Designing a helical minibinder against a Streptomyces acyl carrier protein

The site on this Streptomyces acyl carrier protein mixes exposed leucine and valine side chains with glutamates and small polar groups. A binder has to cover the nonpolar surface while accommodating the charges and hydrogen-bonding groups around it. All structures and outcomes here are computed predictions, not laboratory measurements.

Target sequence: MSDTTRSADLRDVMGQVLGVDASELADDFGPNQVATWTSLKHLELVVSLEEVYGVSLTQQDVRAMRSVAAVREILAGHGVTA

Starting binder sequence: SVFDESMDQLKDLARKLVKIYKRGPTKRSLKKLLRELHKFEKEFKKNIGKFETEEQIELVKEIIKQFEEEIKKLIAQQ

The predicted pose of the binder on its target:
């Protein structure tokens, strides 16, 4: 277990930013399935993930964040288990 | 690239918006952010010919629009 995550649940973080209940955030959930995941909300999500998990996401990472599973994998690439 | 720089600047503006949410929005802080957004938009329009693709241009336009709508909505709630 990595202490760097501080046990923050990814779906709780994403749900708060996107205005969606965390229980609705299945691994394949992405921007095409909810109107609240706008391009602006995408940037807000990036900023929030960087702050919560202590990472710096590249523009390539940002473009690849197309599902909950993709976000989880990108964070794993930065050493964060969420 | 002009696109990467624009996205970095929009990310910085988004960081300020998130900070405003955390501190509690005020009409003053929101109007300041709106002025910063409009300054970015003016520079974006001046440099629009330097973008590599129409898709890049449309993404930046979309984010500006959504940003302005959100800030104006928050101002109206104050």

The 78-residue binder meets the target through its first and third helices. Each step makes one or two replacements in the binder and is compared with the baseline, the best design so far.

Step 1 combines Y21K with I63S and seems, in the prediction, to hurt binding. Binder I63 rests against target S39 and L43, whereas serine offers only a hydrogen bond to S39. The new K21 pairs with target E44 but sits near the like-charged target K41. Binder E62 also loses its hold on S39. Either replacement could be responsible.

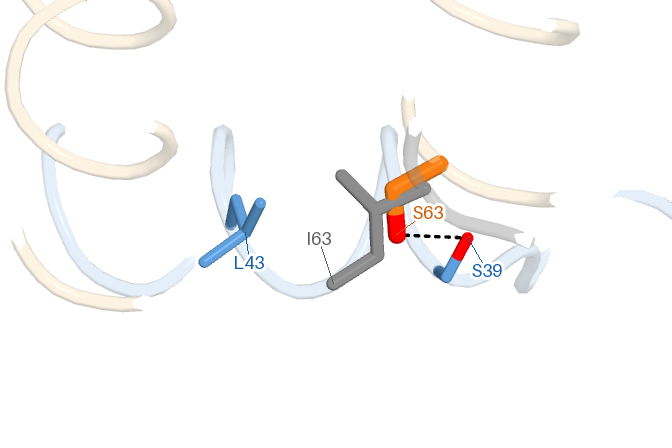
I63S near target S39 and L43, with the old side chain gray, the new one orange and target residues blue. Here and below, any dashes link polar atoms that lie close in one sampled model; only those that persist from model to model count as bonds in the text.

Step 2 introduces A14V and E62R, which leave predicted binding about the same. Valine extends the contact of A14 with target L43 to E44 and V47, but binder V18 loses those same two partners. Arginine preserves the glutamate's hydrogen bond to target S39. The baseline stays.

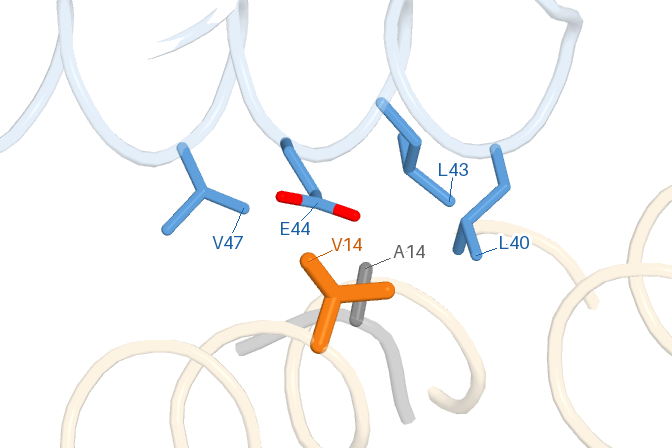
A14V with target L40, L43, E44 and V47.

In step 3, the binder carrying L17F and E70M is computed to bind far less favorably than the baseline. Methionine turns a marginal contact with target L40 into a firm one, while phenylalanine only grazes target E44 and binder V18 loses its contact there. These small shifts do not explain so large a drop.

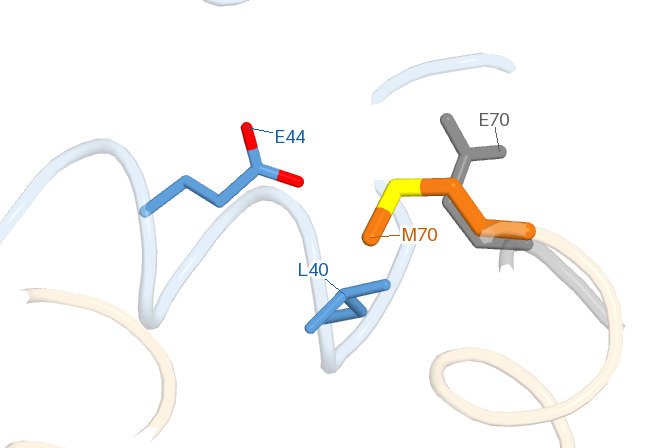
E70M with target L40 and E44.

Step 4 is E70S, which, per the model, probably leaves recognition intact. Both side chains only brush target L40, so the glutamate's charge appears dispensable.

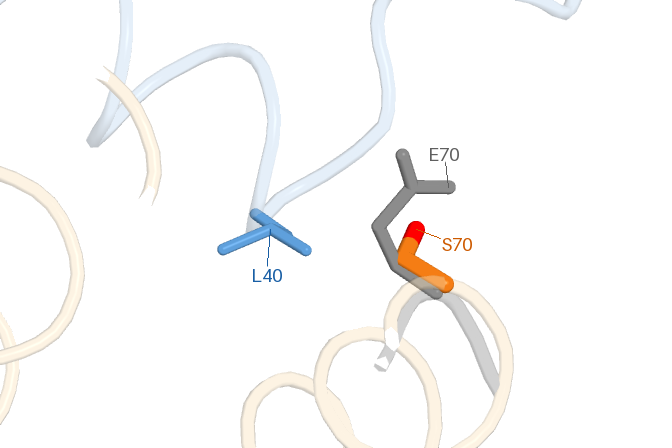
E70S beside target L40.

With F3T and K22R in step 5, the baseline is predicted to be matched. Threonine gives up a faint contact with target R63, and arginine maintains the lysine's salt bridge to target E51, as suits an exchange between positive residues.

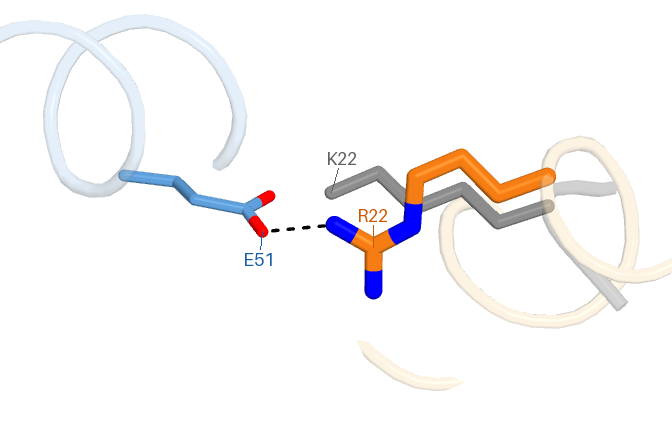
K22R beside target E51.

Step 6 pairs L10M with Q66K and seems to hurt modelled binding severely. Position 10 stays at the fringe of target L43. Binder Q66 lies against target T38 and L40 and hydrogen-bonds to the backbone of S39 and L40; lysine retains only the L40 contact. The bond from binder E62 to S39 also disappears. Disruption here is a plausible cause, though L10M may contribute.

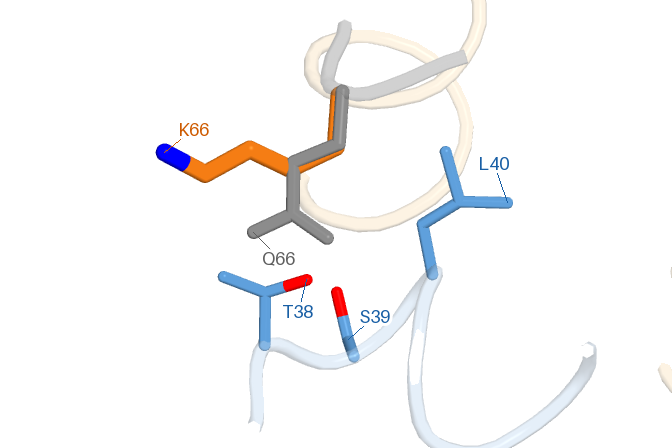
Q66K with target T38, S39 and L40.

Step 7 turns to L59F, which lowers predicted binding. The ring presses against target S39, which leucine only skims, and binder E62 loses both its contact and its hydrogen bond there. The added bulk apparently displaces a useful polar partner.

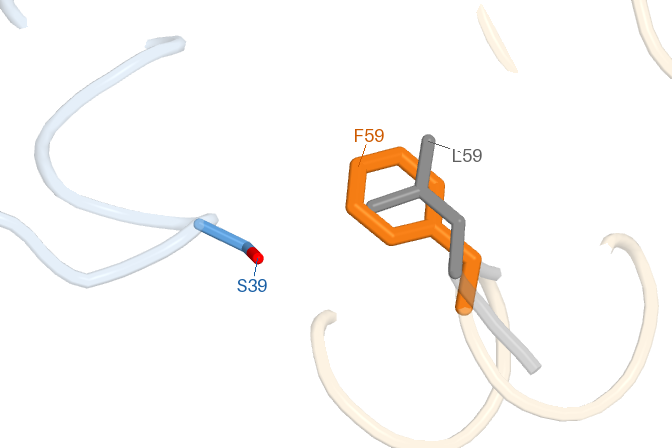
L59F beside target S39.

In step 8, the binder carrying F3Y and K22R is computed to bind comparably to the baseline. Tyrosine finds no lasting partner, and arginine again pairs with target E51. Position 3 seems to contribute little.

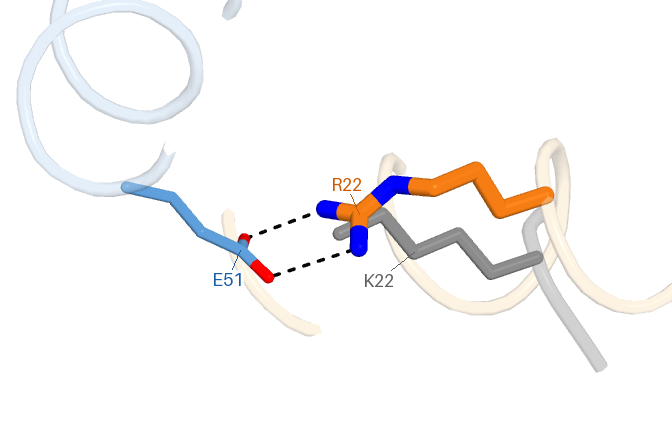
K22R with target E51.

Step 9 brings L10Y and F67S, which, per the model, probably impair recognition greatly. Beforehand, binder L10 lightly touches target L43 and F67 sits against target L40. Afterward, the binder cannot be placed reliably on the target, so neither new contacts nor individual effects can be read.

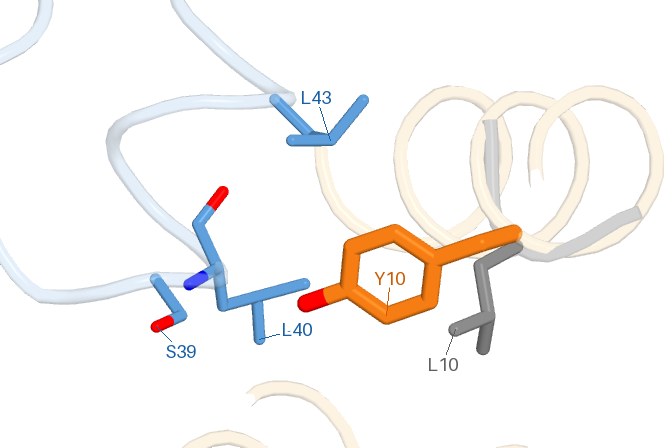
L10Y with target S39, L40 and L43.

With F3Y and A14L in step 10, the baseline is predicted to remain the better binder. Tyrosine again lacks a steady partner. Leucine reaches target L40, L43 and E44, but binder V18 loses E44 and V47, and binder K11 loses its hydrogen bond to the backbone of target L57. Since F3Y is tolerated in step 8, leucine is the likelier cause, although step 2 shows the same lost contacts without a penalty.

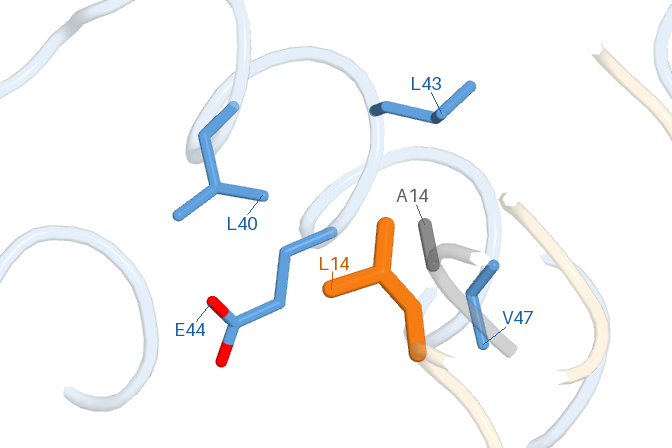
A14L with target L40, L43, E44 and V47.

Step 11, I63M alone, seems to hurt predicted binding badly. Methionine still meets target S39 and L43, yet binder E62 comes away from S39. Binder E70 gains a salt bridge to target K41 but also nears the negative E44. The longer side chain may upset the seating of helix 3.

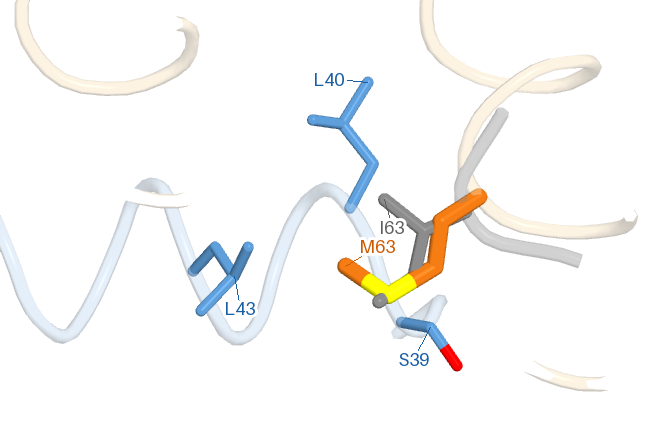
I63M with target S39, L40 and L43.

Step 12 tests I63L, which does not appreciably change modelled binding. Leucine keeps target S39 and L43, adds L40 and leaves binder E62 in place. Set beside serine and methionine, this suggests that position 63 suits a branched nonpolar side chain.

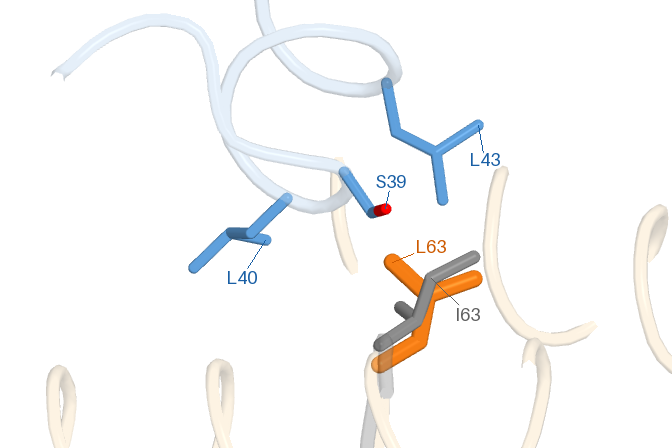
I63L with target S39, L40 and L43.

In step 13, the binder carrying Q66L is computed to bind about as well as the baseline. Leucine stays against target L40 but forfeits T38 and both backbone hydrogen bonds. Those bonds thus appear replaceable, and their loss alone is unlikely to explain step 6. Here binder E62 loosens against target S39 but keeps its hydrogen bond.

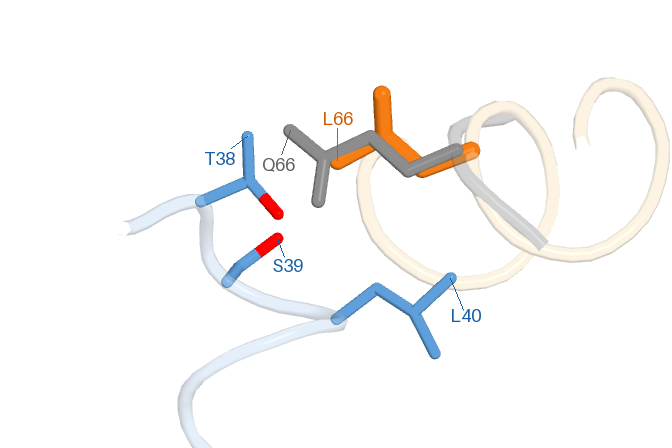
Q66L with target T38, S39 and L40.

Step 14 combines A14V with F67I and, per the model, probably enhances recognition. Valine covers target L40, L43 and E44, where alanine meets only L43, while isoleucine withdraws to a light touch on L40. Binder D4 and M7 gain contact with target Q59, and binder V18 loses E44. The smaller residue at 67 may let valine settle beside L40, but neither replacement is tested alone. Both enter the baseline.

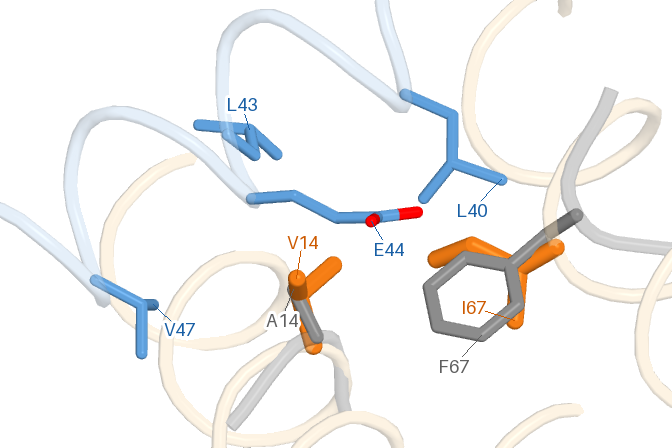
A14V and F67I with target L40, L43, E44 and V47.

With K11T in step 15, this new baseline is predicted to be outperformed. Lysine forms a salt bridge with target E50 and a hydrogen bond to the L57 backbone; threonine only skirts target L43, V46, V47 and Q59. The contacts do not explain the gain, though a short side chain may fit more easily beside these mostly nonpolar residues. K11T is carried forward.

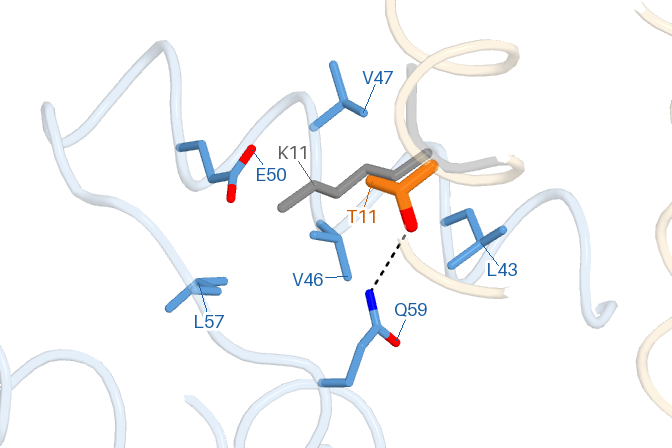
K11T with target L43, V46, V47, E50, L57 and Q59.

Step 16 applies D8L and V14I, which seem to hurt predicted binding sharply. Leucine cannot reproduce the aspartate's hydrogen bond to target Q59 and finds no stable contact. Isoleucine meets the same target L40, L43 and E44 as valine. The missing bond is the visible change, but crowding at position 14 is also possible.

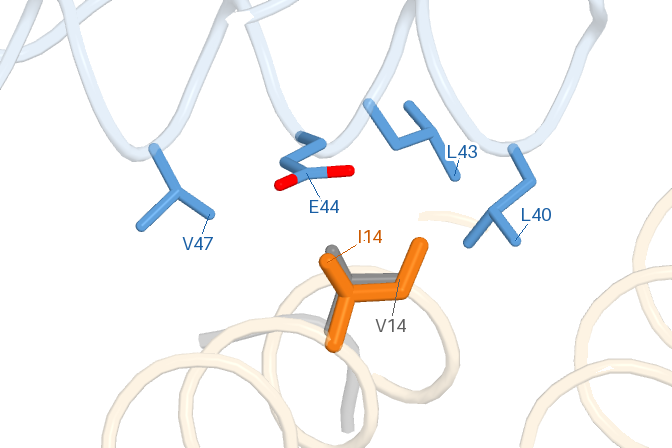
V14I with target L40, L43, E44 and V47.

Step 17 introduces D8Y and R15W, which greatly weaken modelled binding. Tyrosine lies against target Q59 without the aspartate's hydrogen bond. Tryptophan keeps the arginine's contact with target V47 but cannot form its salt bridge to E50. Binder Q66 also loses its bond to the S39 backbone. These polar losses probably matter, though their shares cannot be separated.

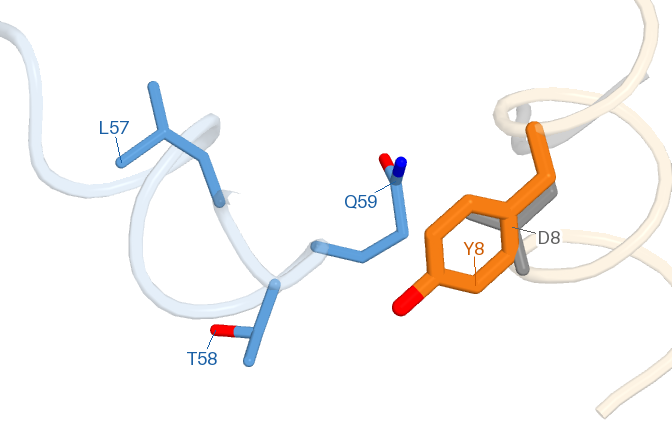
D8Y with target L57, T58 and Q59.

The best design overall is that of step 15, carrying K11T, A14V and F67I. It is predicted to bind better than the start, with a confidently modelled interface.

Final binder sequence: SVFDESMDQLTDLVRKLVKIYKRGPTKRSLKKLLRELHKFEKEFKKNIGKFETEEQIELVKEIIKQIEEEIKKLIAQQ

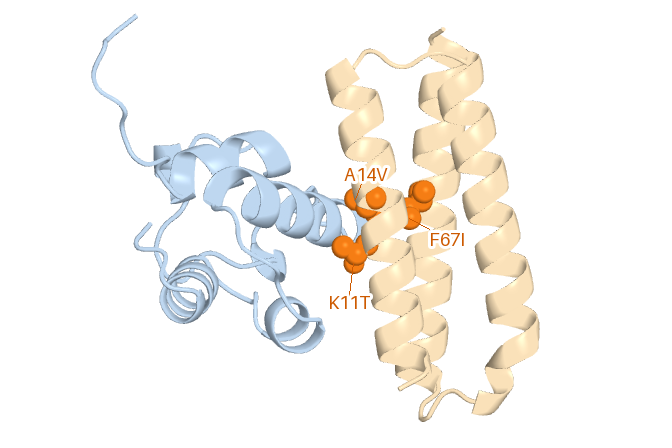
The final complex, with the target pale blue, the binder pale orange and side chains that differ from the start as orange spheres.

For this target, the predictions favor compact nonpolar side chains over L40, L43 and V47. In the binder, that means valine at 14 together with isoleucine at 67, valine at 18, isoleucine or leucine at 63, and a short threonine alongside at 11. Glutamine or leucine at 66 serves against target L40.

Around this center, the favored design has polar partners: D8 for target Q59, D4 for target R63, R15 for target E50, lysine or arginine at 22 for target E51, and a residue at 62 that hydrogen-bonds to target S39. Every step that breaks this last bond lowers predicted binding. The predictions disfavor phenylalanine at 59 and methionine at 63. Less certainly, since the evidence comes from paired replacements, they also disfavor side chains larger than valine at 14, serine at 63 or 67, lysine at 66, and bulky uncharged residues at 8 or 15.